# Fitting a nanobody to a glycine-rich loop

A methionine sits just after three consecutive glycines in the nucleoid-associated protein SAMN05661077_0214, offering a greasy handhold beside a stretch of bare backbone. That site was the target for a nanobody, whose side chains a script swapped a few at a time.

Target sequence: MKGGMGGLMKQAKQMQEQMQKAQEQLADEEVIGQAGGGMVQVTVTCKYSVRKVTIDPSLMEDNDAEMLEDLMAAAMNDALGKVETRTQELMGDITGGLGNIPGLGDMLK

Starting nanobody: EVQLVESGGGLVQAGGSLRLFCAASGFTSDNYDMAWLRQAPGKRREWVALILSDGKIYYAKSVKDRFTISRDNAKNTVSLQMNSLKPEDTAIYFCAKDDKSSYEPKISWGQGTQVTVSS

In silico complex, binder last:
Amino acid sequence: MKGGMGGLMKQAKQMQEQMQKAQEQLADEEVIGQAGGGMVQVTVTCKYSVRKVTIDPSLMEDNDAEMLEDLMAAAMNDALGKVETRTQELMGDITGGLGNIPGLGDMLK
Amino acid sequence: EVQLVESGGGLVQAGGSLRLFCAASGFTSDNYDMAWLRQAPGKRREWVALILSDGKIYYAKSVKDRFTISRDNAKNTVSLQMNSLKPEDTAIYFCAKDDKSSYEPKISWGQGTQVTVSS
């Protein structure tokens, strides 16, 4: 019984370390949302930090603030959806590798 | 994989009309933004018309009231009706679509169609 309990605790510690590394990786993982055929792009980390906004210079020549506001909203919403998808991929890779360990998935709930 | 093919370009006299088409293959979603751009000799590429996924449409000031963008989801095409053409409209016209399947910005471009407006 102790040998089985010690093995489970070792596996749980390994999972905790993997989850911590994944959380640190998300802070630097970037996605790019875009709108208007790429004329507006927004770079956002998987921790929702906005790193960069790029606007095609030809948009500034027409002085249409309402269009730019719509494109910004669309690009940001696109970025937010990509953050969700990318986060699930990164976390799924980690949990998928550890989900084959009996009982471990339940312990991490 | 999305592929875009422009067609409908040609030579036309000033005051005439042309209709450009942009056909997409490998594309099954109607949730996309589409743009027409053009590049005249010696000039940088500029946007012309834009249709957003929610249906909002915008035109560059130089073409407003002369050009009309439309989308046919059944045929998976976007078109640009160009009326009252001027020699200044002479350019290679490109269509562009956002590639929503990529985390990096990836714009699908067609190879372009030439429009030449003679005075």

Every structure and change in binding described here was computed, not measured. Each candidate was made from the best design so far, called the baseline, and compared with it. All swaps were in the nanobody, and numbering is sequential along each chain rather than following an antibody scheme.

## Aspartate 98 to histidine, isoleucine 107 to valine

In CDR3, the nanobody's third binding loop, Asp98 hydrogen-bonded to the backbone of the target's Gly37 and Gly38, while Ile107 rested against the same glycines. The candidate underperformed in silico. It could not be placed reliably on the target, leaving the cause unclear.

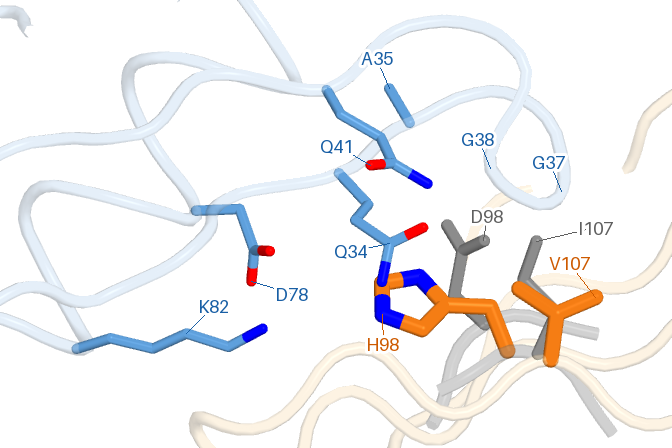
Aspartate 98 to histidine and isoleucine 107 to valine near Gly37 and Gly38, with old side chains gray, new ones orange and target residues blue. Here and below, any dashes link polar atoms that lie close in one sampled model; only those that persist from model to model count as bonds in the text.

## Leucine 52 to isoleucine, tyrosine 58 to histidine, lysine 100 to leucine

In CDR2, Leu52 touched the target's Leu71, and Tyr58 met its Met67 and Asp70. Lys100 hydrogen-bonded to the backbone of target Gln34. Predicted binding was essentially unchanged, and the baseline stayed. His58 preserved a hydrogen bond to Asp70, and new packing by Ile52 and Leu100 may have offset lost contacts.

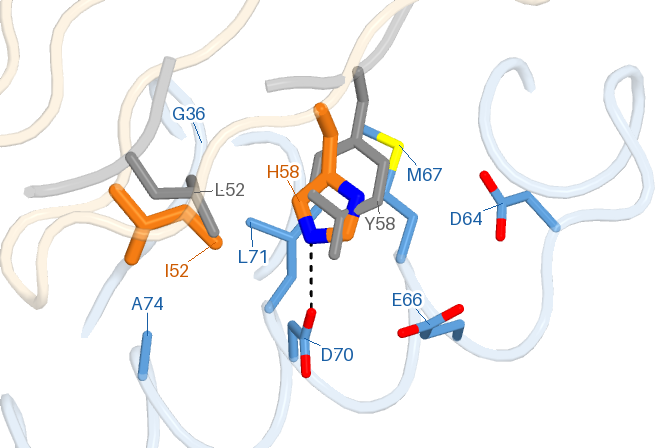
Tyrosine 58 to histidine and leucine 52 to isoleucine near target Met67, Asp70 and Leu71.

## Tyrosine 58 to tryptophan, lysine 100 to tyrosine, tyrosine 103 to tryptophan

Tyr58 and Lys100 hydrogen-bonded to the target's Asp70 and Gln34, respectively, while Tyr103 lay among its Val31, Thr85, Arg86 and Glu89. The calculation disfavored this candidate. No dependable complex emerged, perhaps because three larger side chains were too much to accommodate.

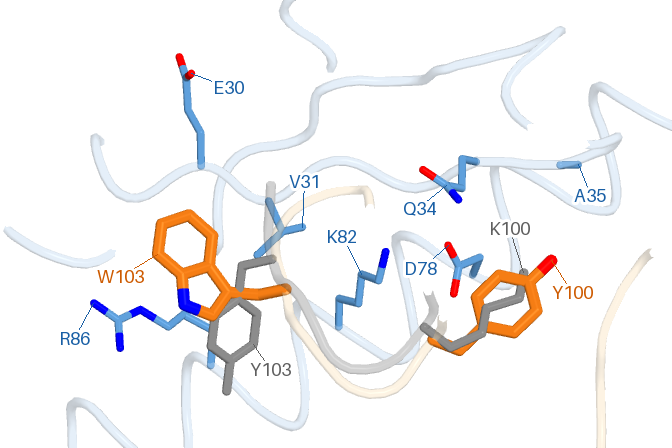
Tyrosine 103 to tryptophan and lysine 100 to tyrosine near target Val31, Gln34 and Arg86.

## Methionine 34 to valine, proline 105 to alanine

The nanobody's Met34, in CDR1, had no lasting target contact, whereas Pro105 touched the target's Ile32 and Gln41. The pair brought a predicted gain and became the baseline. Ala105 kept only Ile32, but Asp98 added a hydrogen bond to the backbone of target Gly36, and Tyr103 reached target Lys82. Removing the rigid proline may have let CDR3 settle, though the valine could also have contributed.

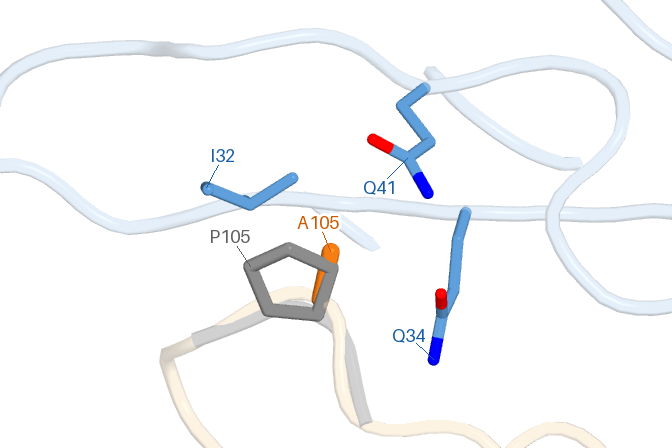
Proline 105 to alanine beside target Ile32, Gln34 and Gln41.

## Leucine 52 to aspartate, lysine 100 to glutamate, isoleucine 107 to tyrosine

Leu52 touched the target's Leu71, Lys100 its Gln34 and Asp78, and Ile107 its glycine loop. These swaps were predicted to diminish binding. Tyr107 stayed on the glycines, but Asp52 disengaged and Glu100 only grazed target Lys82. Adding two acids near the target's Asp70 and Asp78 may have been costly.

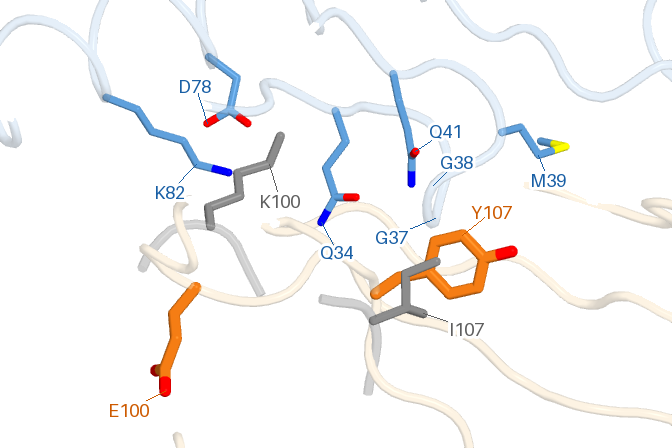
Isoleucine 107 to tyrosine and lysine 100 to glutamate near target Gly37, Gly38 and Lys82.

## Leucine 52 to isoleucine, tyrosine 103 to tryptophan

Leu52 leaned on target Leu71, while Tyr103 hydrogen-bonded to target Glu89 and paired backbones with target Ile32. The result was a predicted loss. Ile52 only skimmed Leu71, and Trp103 kept the backbone pairing but lost the target's Thr85 and Glu89. Tryptophan has no hydroxyl, which plausibly made it a poorer partner for the glutamate.

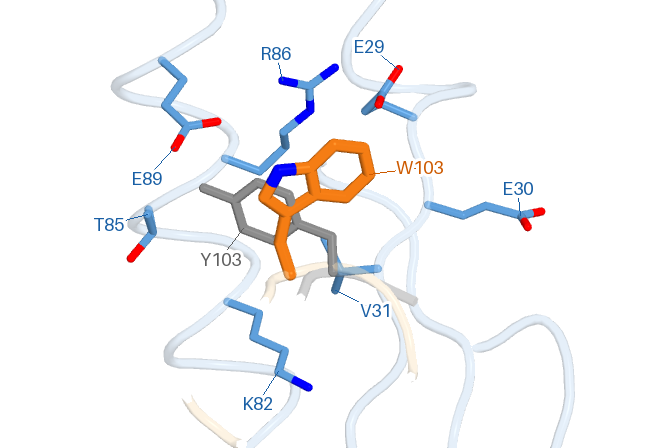
Tyrosine 103 to tryptophan among target Val31, Lys82, Arg86 and Glu89.

## Serine 102 to glutamate, glutamate 104 to threonine, isoleucine 107 to valine

Ser102 hydrogen-bonded through its backbone to target Lys82, Glu104 hardly reached the target, and Ile107 covered its Gly37 and Gly38. The calculation showed no clear preference, so the baseline stood. Glu102 kept the bond, which needs no particular side chain, Thr104 remained peripheral, and Val107 still met Gly37.

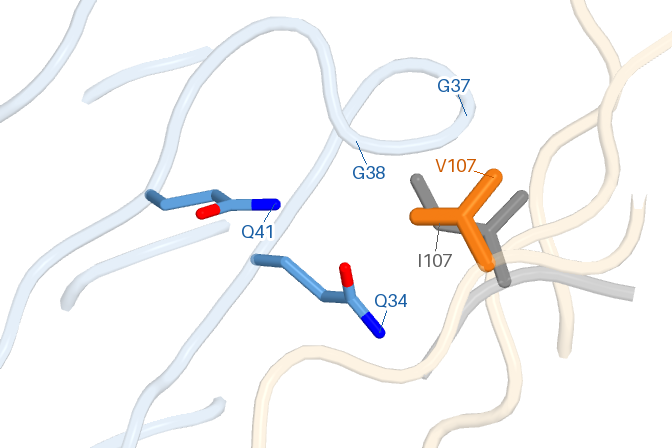
Isoleucine 107 to valine beside target Gly37 and Gly38.

## Aspartate 98 to leucine, lysine 100 to leucine

Asp98 hydrogen-bonded along the target's backbone from Gly36 to Gly38, as Lys100 did at its Gln34. The predicted loss was large, with no trustworthy placement. Since Leu100 had appeared in a neutral candidate, suspicion fell on Leu98, whose hydrocarbon side chain cannot satisfy exposed backbone groups.

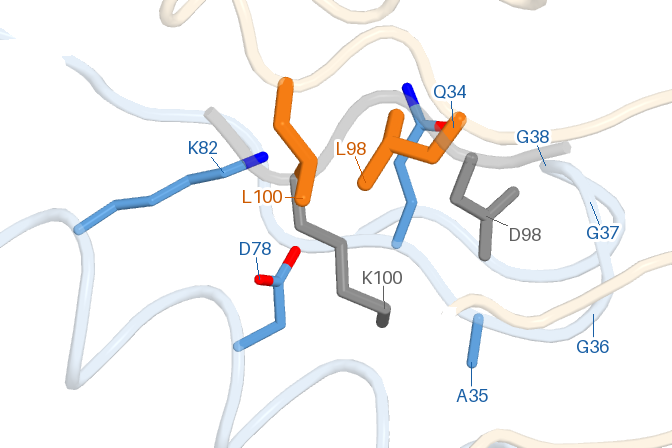
Aspartate 98 and lysine 100, each swapped to leucine, near target Gln34, Gly37 and Asp78.

## Lysine 56 to histidine, alanine 105 to isoleucine

Lys56, in CDR2, formed a salt bridge with target Asp70, and Ala105 touched target Ile32. This candidate underperformed in silico. Ile105 added contact with target Gln41, but the shorter, mostly neutral His56 let go of Asp70. The broken charge pair probably outweighed any extra packing.

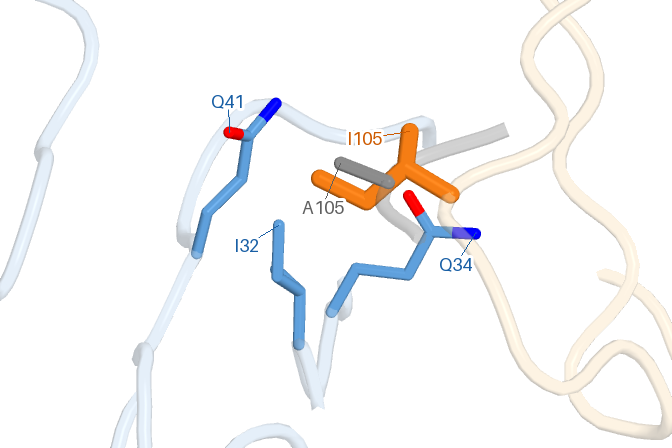
Alanine 105 to isoleucine beside target Ile32, Gln34 and Gln41.

## Aspartate 98 to histidine, lysine 100 to aspartate

Asp98 held the target's glycine loop, while Lys100 contacted its Gln34 and Asp78. Together the swaps were predicted to boost binding, and both were carried forward. His98 still lay along the loop but hydrogen-bonded only to target Gly37, and Asp100 sat near the like-charged Asp78.

Those contacts do not explain the gain. A shift in the nanobody's framework might, since Leu37 reached target Met39 and Trp47 added a backbone hydrogen bond to target Ser58.

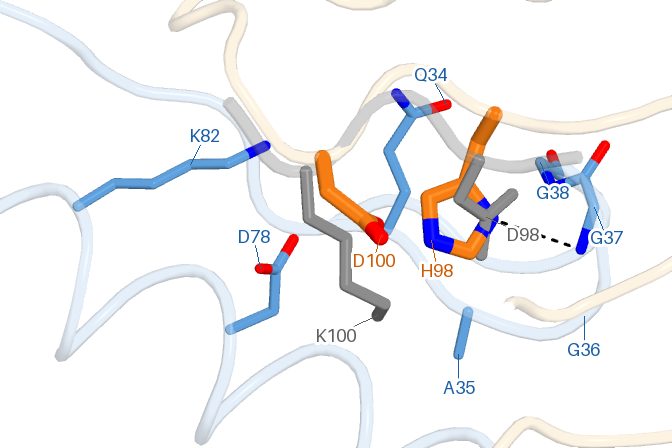
Aspartate 98 to histidine and lysine 100 to aspartate near target Gln34, Gly37 and Asp78.

## Leucine 52 to threonine, glutamate 104 to threonine, isoleucine 107 to valine

Leu52 touched the target's Leu71, Glu104 brushed its Ile32 and Gln34, and Ile107 rested on its Gly38. The calculation favored this trio, making it the baseline. None of the new residues made firm contact, but the nanobody's Leu50 gained the target's Met39 and Met67, so smaller side chains may have allowed closer seating. His98 and Val107, disfavored together in the starting design, now coexisted, suggesting that their surroundings mattered.

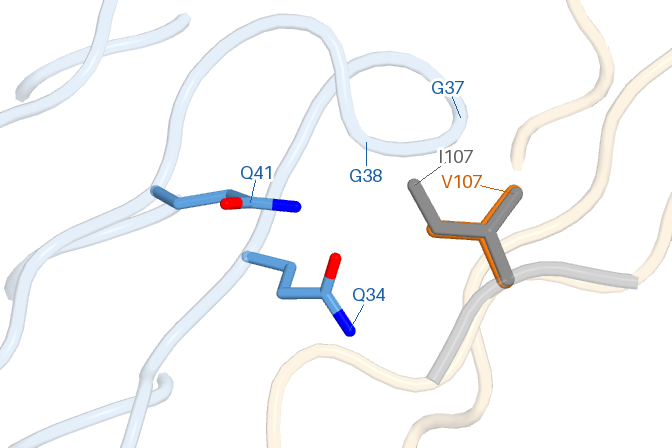
Isoleucine 107 to valine near target Gln34, Gly37, Gly38 and Gln41.

## Serine 102 to tyrosine, tyrosine 103 to glutamate

Ser102 bonded to target Lys82, and Tyr103 bridged the target's strand at Val31 and Ile32 to the helix bearing Glu89. A predicted loss followed. Tyr102 took over the ring's site and the Glu89 hydrogen bond, while Glu103 disengaged. The backbone pairing with Ile32 disappeared, possibly explaining why a neighboring tyrosine was not enough.

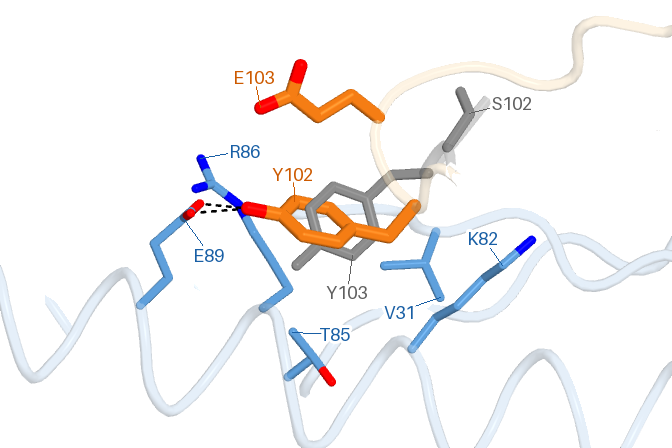
Serine 102 to tyrosine and tyrosine 103 to glutamate near target Val31, Lys82 and Glu89.

## Tyrosine 58 to histidine, tyrosine 103 to arginine, alanine 105 to valine

Tyr58 met the target's Met67 and Asp70, Tyr103 spanned its strand and helix, and Ala105 touched its Ile32. The candidate was strongly disfavored by the calculation. His58 kept both partners and Val105 added packing, but Arg103 retained only target Arg86, another positive charge. That repulsion and the missing ring were the likeliest causes.

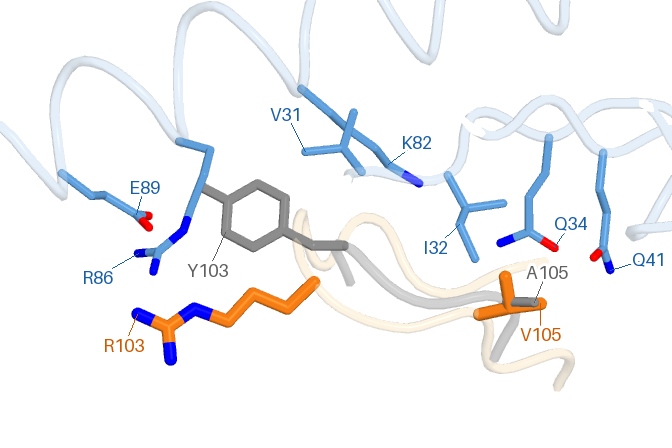
Tyrosine 103 to arginine and alanine 105 to valine near target Ile32, Gln41 and Arg86.

## Lysine 56 to asparagine, alanine 105 to threonine

Lys56 paired with target Asp70, and Ala105 sat against target Ile32. The swaps were predicted to diminish binding sharply. Asn56 made no lasting contact, while Thr105 left Ile32 for the target's Gln34 and Lys82. The nanobody's Lys106 also lost its backbone bond to Gln34, so a disturbed CDR3 may have compounded the missing salt bridge.

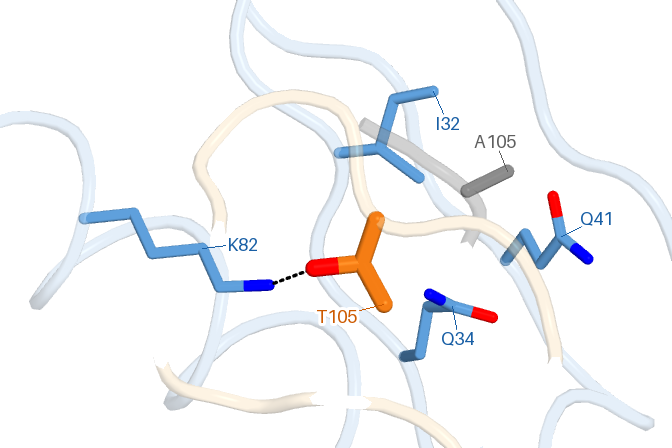
Alanine 105 to threonine beside target Ile32, Gln34 and Lys82.

## Tyrosine 58 to valine, serine 102 to phenylalanine, tyrosine 103 to glutamate

Tyr58, Ser102 and Tyr103 hydrogen-bonded to the target's Asp70, Lys82 and Glu89, respectively. This candidate underperformed by a wide margin in silico. Its arrangement was too uncertain to interpret, though removing both tyrosines plausibly loosened two separate parts of the interface.

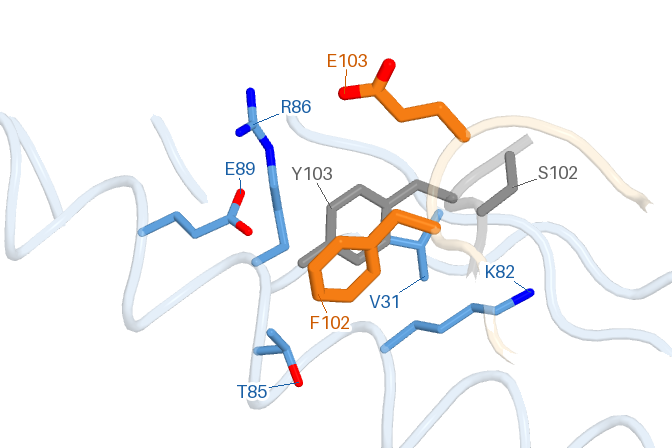
Tyrosine 103 to glutamate and serine 102 to phenylalanine near target Lys82, Arg86 and Glu89.

## Aspartate 100 to glutamate, tyrosine 103 to tryptophan

Asp100 lay near target Asp78, while Tyr103 bonded to the target's Ile32 and Glu89. The outcome was a predicted loss. Glu100 merely brushed target Lys82, and Trp103 touched only the target's Lys82 and Thr85. Easing the acid repulsion apparently could not repay the tyrosine's lost hydrogen bonds.

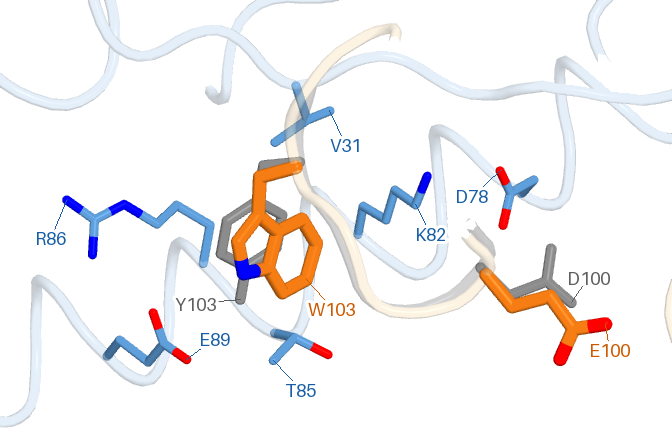
Tyrosine 103 to tryptophan and aspartate 100 to glutamate near target Asp78, Lys82 and Thr85.

## What this target wants

The best design carried Val34, Thr52, His98, Asp100, Thr104, Ala105 and Val107. It far outperformed the starting nanobody in silico, with moderate confidence in its predicted interface.

Final nanobody: EVQLVESGGGLVQAGGSLRLFCAASGFTSDNYDVAWLRQAPGKRREWVALITSDGKIYYAKSVKDRFTISRDNAKNTVSLQMNSLKPEDTAIYFCAKHDDSSYTAKVSWGQGTQVTVSS

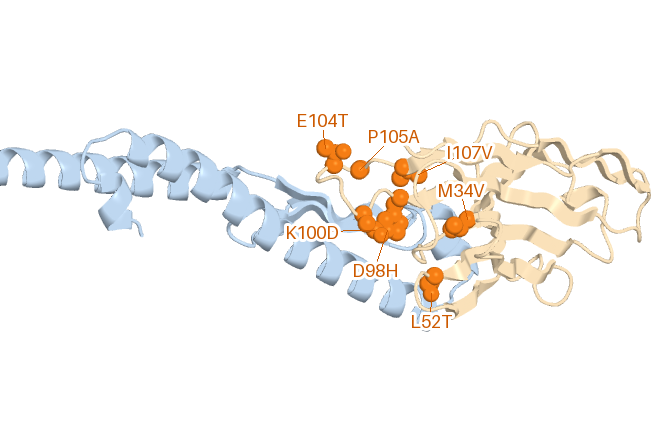
The final complex, with the target pale blue, the nanobody pale orange and changed side chains as orange spheres.

The predictions favored a hydrophobic patch, here Trp47 and Leu50, over the target's Met39 and Met67, although neither nanobody position was varied. Nearby, target Asp70 suited a positive Lys56 and a hydrogen-bonding ring at position 58.

In CDR3, they favored a polar residue at 98 to bond with the target's glycine loop, and tyrosine at 103 to link its strand and helix. Compact side chains at 52, 104, 105 and 107 accompanied predicted gains, though none was tested alone.

The calculations argued against leucine at 98, giving up the Lys56 salt bridge, and replacing Tyr103 with tryptophan or a charged residue.